The target is a YqcC family protein from Anaerobiospirillum. Its binding site combines loops, which expose both side chains and backbone, with aromatic and aliphatic residues from neighbouring helices. The binder is an antibody Fv with a heavy chain (HC) and a light chain (LC), each numbered sequentially. All structures and binding changes described here come from computational prediction, not from laboratory measurement.

Target sequence: MSKHHQHKKQHDRKAIAEHLQQLEDELHALELWGGSAKRPSDQVLAQLSPMGINEIEFHEWLEYVLVERFRELLEQELPLPDYMLVHTYAQEVYRGEWGKYRKLIGILQELDKLISIREAEQK

Starting Fv: VH: EVQLVQSGAEVKKPGSSVKVSCKASGYIFNIGIMHWVRQAPGQGLEWIGEIIPLEETANYNQKFKDRATLTVDKSTSTAYMELSSLRSEDTAVYYCARELGPFFSMGELGIWGQGTLVTVSS VL: DIQMTQSPSSVSASVGDRVTITCKASQGIYIYIAWYQQKPGKSPKLLIYALGSRASGVPSRFSDSGSGTDFTLTISSLQPEDFATYFCQQTLSLPLTFGGGTKVEIK

The two are predicted to dock like this:
């Protein structure tokens, strides 16, 4: 019997949508939300580099890649990615300022948890 | 520039093991998922498994679960694939491949190593 | 597991021809398909992913279409550098699975 077929985790899409909104709200509170006028070009956002983050500010990646992509998938009722790990990078970006960015990092940590439902199979 | 550089070709006897390395550069190793795929001569592509470097956890194709071991050395940004109990049908080019996105998994393999030929013959 | 059935296994074509390659998934995969080009002795190269997203540097003559289980890759006007083998891949779930390949040969 495949022990995962009938007990596979499902995304809590409502909670994910709520945390995406909390992320947007916190980016506004930190004065980091750029809106459509400051959106990087599609070419910049679609670079064939696993580190597209190197070509834009981290908060721009949060707004124009993370929030935008997941909201699009939610709206189209498409399956979401089942693994994400962004909060540890956020801790590095904001090292020395964790007091100011604590709430942002916490929202990202919860999003990582909500999205990462992938089950690892050890040998 | 993002690169995946694999170890050189190997010739192995049946029943032995091989360990292929894949050194990554030009990106943050710990935030991506590394995959291993093989291709027998003149054949299609077969997924062996993936490893999440930060967690050091792996998922395997059931076909390889008992013989394949995926590991990483985070300090050198290097992934490893070990295949044991080799037989002639394991003769293939073995590739490491990195998912396109940096922080979340979409399953598309955007960056590929150059491949490592493993020949298993008596 | 999701099986990917690719056809044809080969096609002979001339420069300037329109080439279509089809891929059928054993169950619905939504938009989660990727296409790869592979030349002899080289690694696969990602062309298109997530239905319609071209990888950086991929010419616009490469496009894909489809939904659910049935997908096509189209090369609108074949160029000399396009003679290669093409693979589809479903990206929805593990294990990742590939089509058997389509070799595009010069006629």
């Amino acid at each position: 019997m495949s022990k995962h077929h009938q007990h596979k985790k499902q995304h809590d899409r409502k909670a994910i949508a709520e945390h995406l909104q909390q992320l947007e709200d916190e980016l506004h509170a930190l004065e980091l939300w750029g809106g459509s006028a400051k959106r990087p070009s599609d070419q910049v956002l679609a670079q064939l580099s696993p580190m597209g983050i190197n070509e834009i500010e981290f908060h721009e990646w949060l707004e124009y890649v993370l929030v935008e992509r997941f909201r699009e998938l939610l709206e189209q009722e498409l399956p979401l990615p089942d693994y994400m790990l962004v909060h540890t990078y956020a801790q590095e970006v904001y090292r020395g300022e964790w007091g100011k960015y604590r709430k942002l990092i916490g929202i990202l940590q919860e999003l990582d948890k909500l999205i990462s439902i992938r089950e690892a199979e050890q040998k | 520039e993002v690169q995946l550089v694999q170890s050189g070709a190997e010739v192995k006897k049946p029943g032995s093991s091989v360990k292929v390395s894949c050194k990554a550069s030009g990106y943050i190793f710990n935030i991506g998922i590394m995959h291993w795929v093989r291709q027998a001569p003149g054949q299609g592509l077969e997924w062996i498994g993936e490893i999440i470097p930060l967690e050091e956890t792996a998922n395997y194709n059931q076909k390889f679960k008992d013989r394949a071991t995926l590991t990483v050395d985070k300090s050198t940004s290097t992934a490893y694939m070990e295949l044991s109990s080799l037989r002639s049908e394991d003769t293939a080019v073995y590739y490491c491949a990195r998912e396109l996105g940096p922080f979340f998994s979409m399953g598309e393999l955007g960056i590929w190593g150059q491949g490592t030929l493993v020949t298993v013959s008596s | 597991d999701i099986q990917m059935t690719q056809s044809p296994s080969s096609v002979s074509a001339s420069v300037g021809d329109r080439v279509t390659i089809t891929c059928k998934a054993s169950q619905g995969i939504y938009i989660y398909i990727a296409w790869y080009q592979q030349k002899p002795g080289k690694s696969p190269k990602l062309l298109i992913y997530a239905l319609g997203s071209r990888a950086s540097g991929v010419p616009s003559r490469f496009s894909d279409s489809g939904s659910g289980t049935d997908f096509t890759l189209t090369i609108s006007s074949l160029q000399p550098e396009d003679f290669a083998t093409y693979f589809c891949q479903q990206t929805l779930s593990l294990p990742l699975t590939f089509g058997g390949g389509t070799k595009v040969e010069i006629k």

In the starting model, CDR-H3 lies against target W61 and the stretch from P81 to Y89, while CDR-L1 covers target L78 and P79. CDR-H2 reaches target Y83, L85 and R118, and several HC residues gather around target P50 and M51. Each mutant is compared with the template, the best design up to that point, beginning with this Fv.

## HC G110→Y

The HC G110→Y mutant looks, in the prediction, like neither a better nor a worse binder than the template. Glycine at this CDR-H3 position makes no consistent target contact, whereas tyrosine reaches target P50. HC I28 meanwhile loses touch with target M51, which may offset the addition. The substitution is not kept.

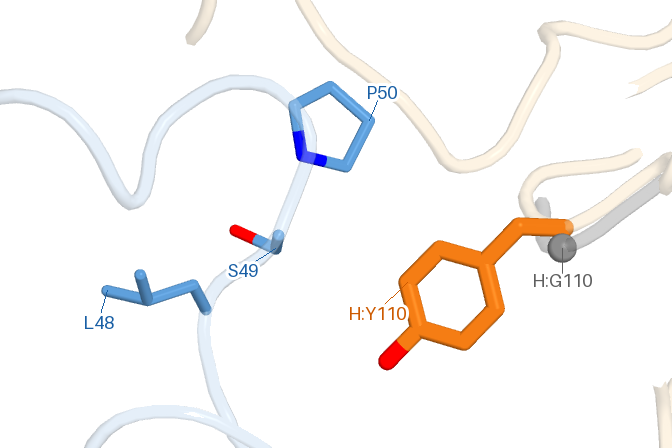
HC G110→Y near target L48, S49 and P50, with the old residue in gray, the new one in orange and target residues in blue. Only one of the repeated predictions is pictured each time, with dashes for its possible hydrogen bonds; the text goes by what most predictions agree on, which may be fewer bonds.

## HC L54→E

With HC L54→E in place, predicted binding is stronger than for the template. Both side chains at this CDR-H2 position rest against target L85, and HC P102 gains a contact with target W61. Glutamate may keep the nonpolar contact through its methylene groups while offering its charge to solvent, although the contacts do not establish the cause of the gain. This mutant becomes the template.

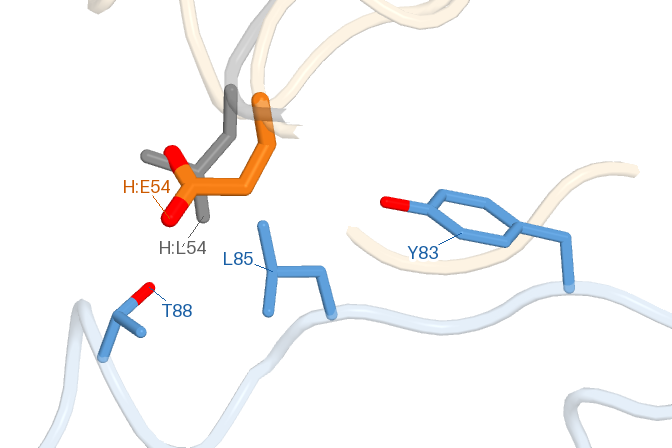
HC L54→E with target Y83, L85 and T88.

## HC E54→I and LC L94→W

Given HC E54→I and LC L94→W, the mutant is expected to equal the template in binding. Isoleucine preserves the contact with target L85. In CDR-L3, LC L94 has no stable partner in this template, while tryptophan reaches target H4, H5 and R118. The substitutions could each be neutral or could cancel out, and neither is retained.

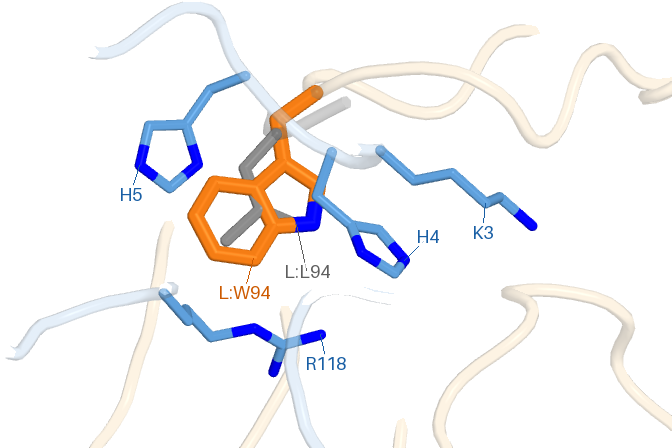
LC L94→W with target K3, H4, H5 and R118.

## HC I111→H

The HC I111→H mutant is modelled as binding about as well as the template. Isoleucine, at the end of CDR-H3, leans on target P50, and the more polar histidine gives up that contact without forming another. The contact therefore appears to contribute little. The template keeps isoleucine.

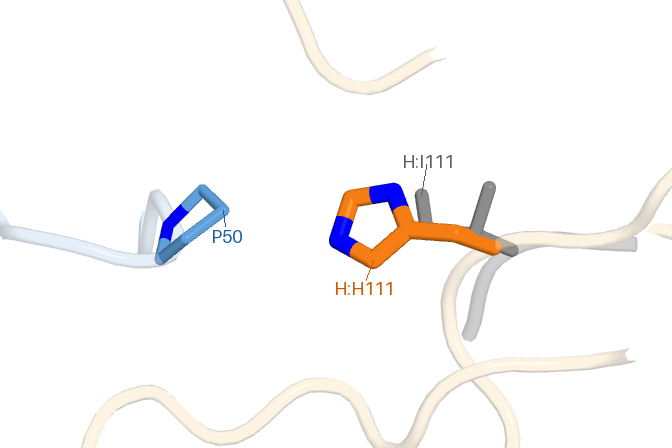
HC I111→H beside target P50.

## HC F103→I

With HC F103→I in place, computed binding is weaker than for the template. This CDR-H3 phenylalanine sits among target I53, W61, V86 and Y89, and its backbone hydrogen-bonds to that of target L85. Isoleucine retains W61 but otherwise meets target V65, L66, R69 and F70, and the hydrogen bond disappears. A smaller, branched side chain seems unable to seat the loop as the flat ring does. Phenylalanine stays.

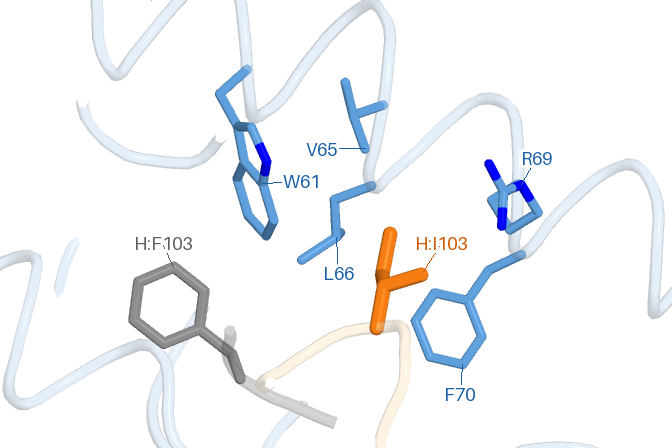
HC F103→I with target W61, V65, L66, R69 and F70, the old binder overlaid on the new pose.

## HC E50→H

Given HC E50→H, the mutant is expected to fall short of the template in binding. The CDR-H2 glutamate forms a salt bridge with target R118, which histidine only grazes. The hydrogen bond from HC S105 to that arginine also goes, as does the contact between HC I111 and target P50. A mostly neutral histidine probably cannot hold the arginine in position as a carboxylate does. Glutamate is retained.

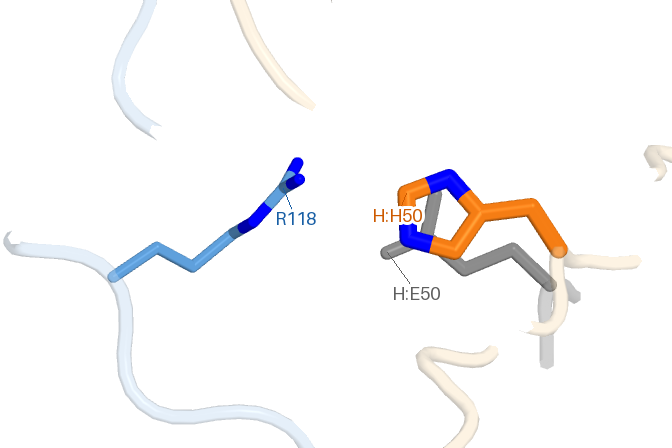
HC E50→H beside target R118.

## HC F103→Y and LC T91→V

The mutant carrying HC F103→Y and LC T91→V looks like a worse binder than the template in the prediction. Tyrosine keeps the phenylalanine's neighbours and its backbone hydrogen bond, and HC L100 gains a contact with target P50. Neither threonine nor valine at LC 91, in CDR-L3, engages the target consistently. The contacts do not explain the decline or assign it to either substitution, and both are dropped.

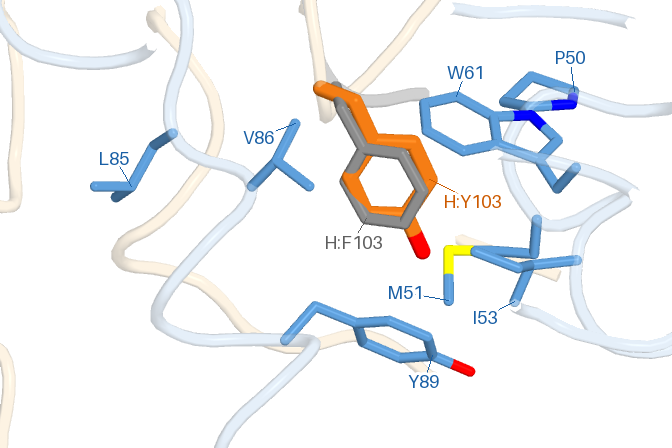
HC F103→Y among target I53, W61, L85, V86 and Y89.

## HC G107→N

With HC G107→N in place, modelled binding is stronger than for the template. The CDR-H3 glycine has no lasting target contact, whereas asparagine hydrogen-bonds to target R118. HC I33 also comes against that arginine, and HC N59 gains a hydrogen bond to the backbone of target E119. An amide oxygen is a good acceptor for arginine and may help organize this polar region. The substitution is carried forward alongside HC L54→E.

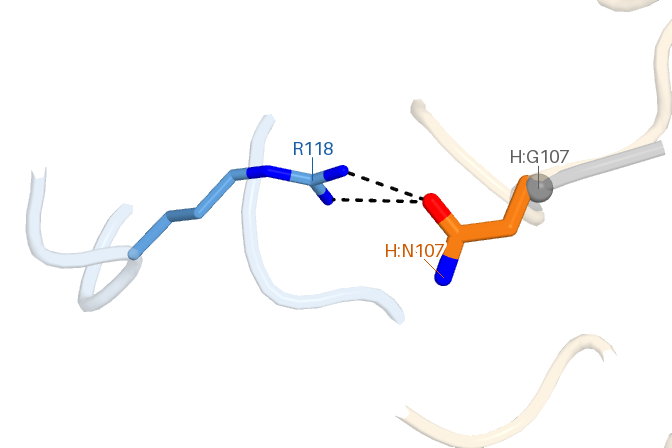
HC G107→N beside target R118.

## HC G32→F and HC F104→I

Given HC G32→F and HC F104→I, the mutant is expected to surpass the template in binding. HC 32, in CDR-H1, has no consistent target contact before or after. In CDR-H3, isoleucine keeps the phenylalanine's contacts with target W61, F70, P81 and M84 but releases V65 and L66.

The binder also shifts on the target. HC E55 now hydrogen-bonds to target Y83 and lies against both it and L85, while HC V2 and Y27 leave target P50 and HC I33 leaves target R118. The gain may reflect this reseating, but neither substitution can be credited alone. Both enter the template.

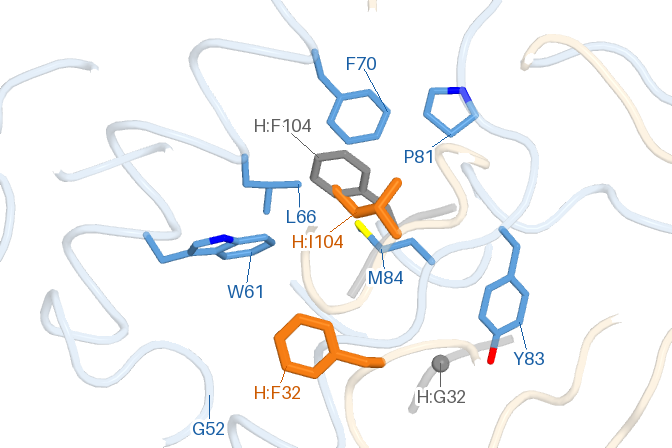
HC F104→I and HC G32→F with target G52, W61, L66, F70, P81, Y83 and M84.

## LC Y32→V

The LC Y32→V mutant is predicted to be a worse binder than the template. The CDR-L1 tyrosine rests on target P79 and hydrogen-bonds to its backbone. Valine, shorter and without a hydroxyl, does neither. New contacts from HC I28 to target N54 and from HC I31 to target I53 apparently fail to compensate, and tyrosine stays.

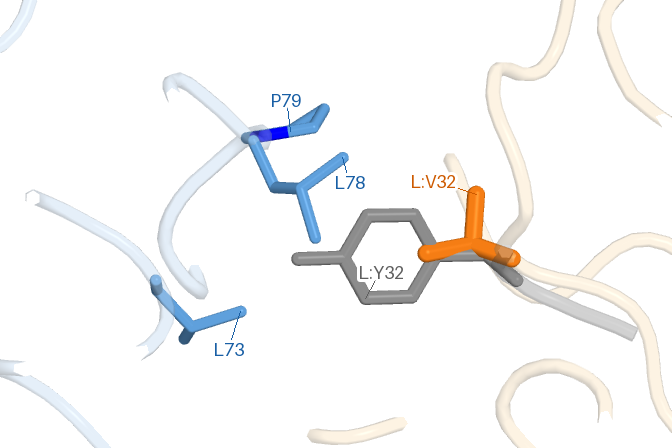
LC Y32→V with target L73, L78 and P79.

## LC Y30→W

With LC Y30→W in place, predicted binding is about the same as for the template. Either ring at this CDR-L1 position covers target L78 and P79. The larger indole finds no further partner, suggesting that tyrosine already supplies the useful surface. The template is unchanged.

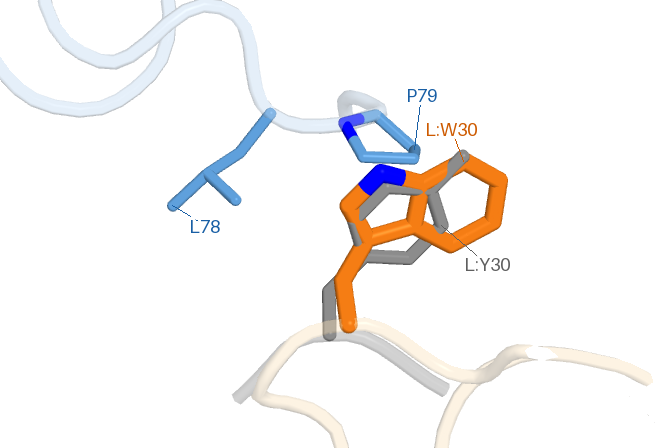
LC Y30→W beside target L78 and P79.

## HC G26→E

Given HC G26→E, the mutant is expected to match the template in binding. The CDR-H1 glycine only brushes target S49, and glutamate has no regular partner, consistent with a peripheral position. Contacts appear between HC K65 and target E121 and between HC M106 and target R69, without evident benefit. The substitution is not adopted.

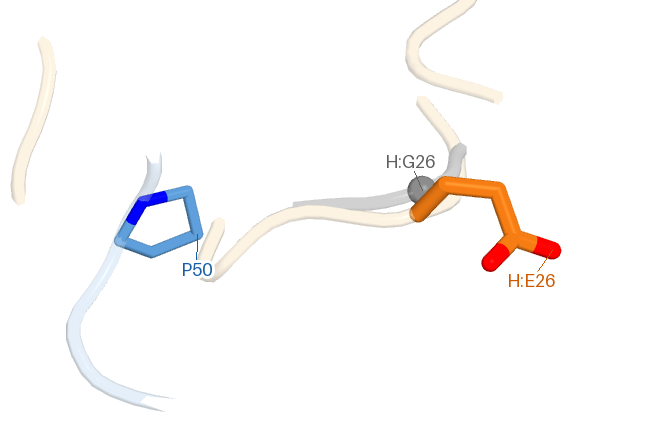
HC G26→E near target P50.

## HC E54→H

In the prediction, the HC E54→H mutant looks neither better nor worse at binding than the template. Histidine maintains the contact with target L85 and extends to T88. Together with the earlier isoleucine double mutant, this suggests that negative charge is not required here, leaving glutamate's advantage over leucine unexplained. Glutamate remains.

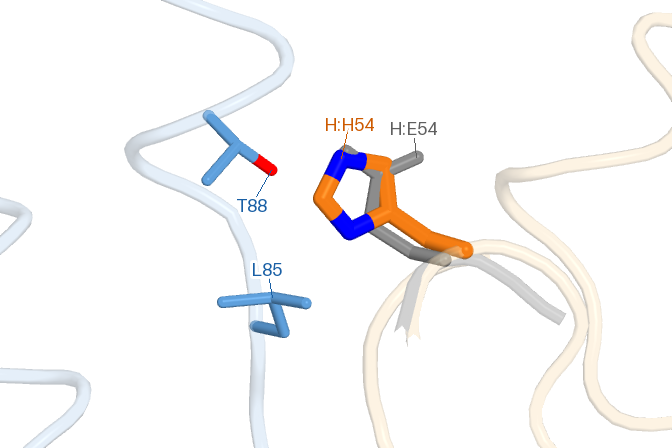
HC E54→H with target L85 and T88.

## HC L100→I and LC Y32→W

With HC L100→I and LC Y32→W in place, computed binding is far weaker than for the template. In CDR-H3, isoleucine firms up a marginal contact with target L48, which HC I111 loses. Tryptophan meets target L73 and abandons both the packing and the hydrogen bond at target P79. Losing P79 is a plausible cause, as with LC Y32→V, although the HC substitution may contribute. Neither is kept.

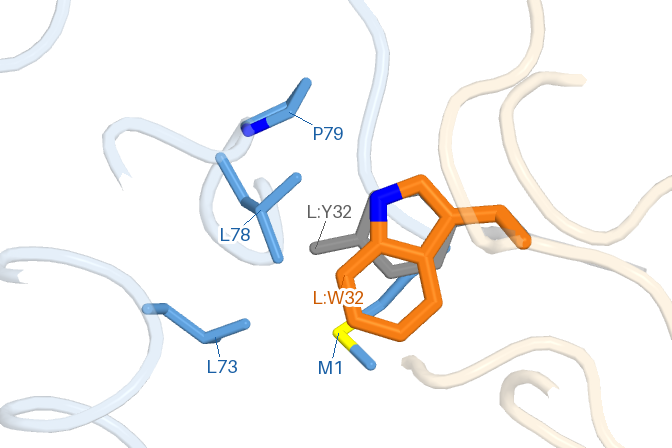
LC Y32→W with target M1, L73, L78 and P79.

## HC A58→T and HC S105→P

Given HC A58→T and HC S105→P, the mutant is expected to bind less well than the template. Threonine in CDR-H2 just reaches target E121, where alanine has no stable contact. In CDR-H3, proline still touches target Y83 but loses serine's hydrogen bonds to the Y83 backbone and to target R118. HC I33 also parts from target Y83, and HC I111 from target L48. Proline lacks both a backbone NH and a hydroxyl, making it the likelier cause, though it is not tested alone. Both substitutions are discarded.

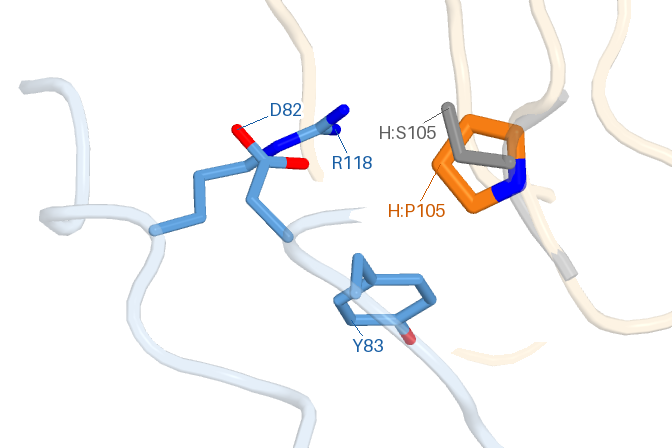
HC S105→P with target D82, Y83 and R118.

## HC Y27→R

The HC Y27→R mutant is modelled as a binder on a par with the template. The CDR-H1 tyrosine skims target S49, whereas arginine lies along target I53 without finding a charged partner. A salt bridge between HC K65 and target E121 is lost, with no apparent net cost. The template keeps tyrosine.

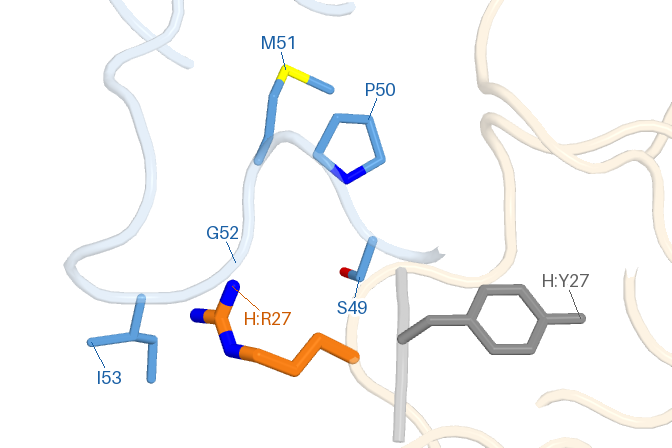
HC Y27→R beside target S49, P50, M51, G52 and I53.

## HC F103→Y

With HC F103→Y alone in place, predicted binding is weaker than for the template. Tyrosine preserves the contacts with target F58, W61, L85, V86 and Y89, including the backbone hydrogen bond, and adds I53. Elsewhere, HC K65 loses its salt bridge to target E121 and HC I111 leaves target L48. The local contacts do not explain the decline, but the hydroxyl may be buried without a partner, which would also fit the earlier tyrosine double mutant. Phenylalanine is retained.

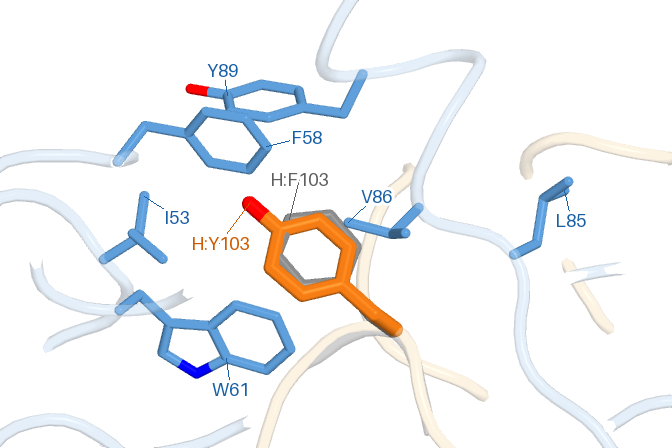
HC F103→Y among target I53, F58, W61, L85, V86 and Y89.

## Final design and target preferences

The best design carries HC G32→F, L54→E, F104→I and G107→N with an unchanged LC, and is predicted to bind far better than the starting Fv. Its interface is modelled with confidence.

Final Fv: VH: EVQLVQSGAEVKKPGSSVKVSCKASGYIFNIFIMHWVRQAPGQGLEWIGEIIPEEETANYNQKFKDRATLTVDKSTSTAYMELSSLRSEDTAVYYCARELGPFISMNELGIWGQGTLVTVSS VL: DIQMTQSPSSVSASVGDRVTITCKASQGIYIYIAWYQQKPGKSPKLLIYALGSRASGVPSRFSDSGSGTDFTLTISSLQPEDFATYFCQQTLSLPLTFGGGTKVEIK

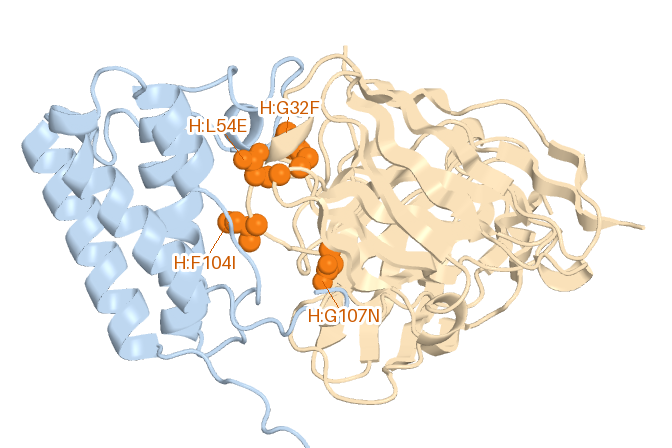
The final complex, with the target in pale blue, the binder in pale orange and side chains that differ from the start as orange spheres.

The predictions favor a CDR-H3 that fills the hydrophobic surface around target W61 while pairing with the backbone of target Y83 and L85. Phenylalanine suits HC 103 better than isoleucine or tyrosine. HC 104 can be a smaller hydrophobic residue, at least alongside HC F32. Serine at HC 105 provides backbone and side-chain hydrogen bonding, so proline there is best avoided.

Flanking this core, the predictions favor tyrosine at LC 32, to cover target P79 and bond to its backbone, and glutamate at HC 50, to pair with target R118. Mutants that break either interaction fare worse. Asparagine is preferred to glycine at HC 107, although its hydrogen bond to R118 does not persist in the final model. Against target L85, HC 54 does better with glutamate than leucine and also accepts histidine, while LC 30 takes either tyrosine or tryptophan.

Substitutions at HC 26, 27, 110 and 111, around the target P50 loop, leave predicted binding about the same. The predictions thus favor preserving the hydrophobic core, its backbone hydrogen bonds and the interactions with target P79 and R118 over adding contacts at that edge.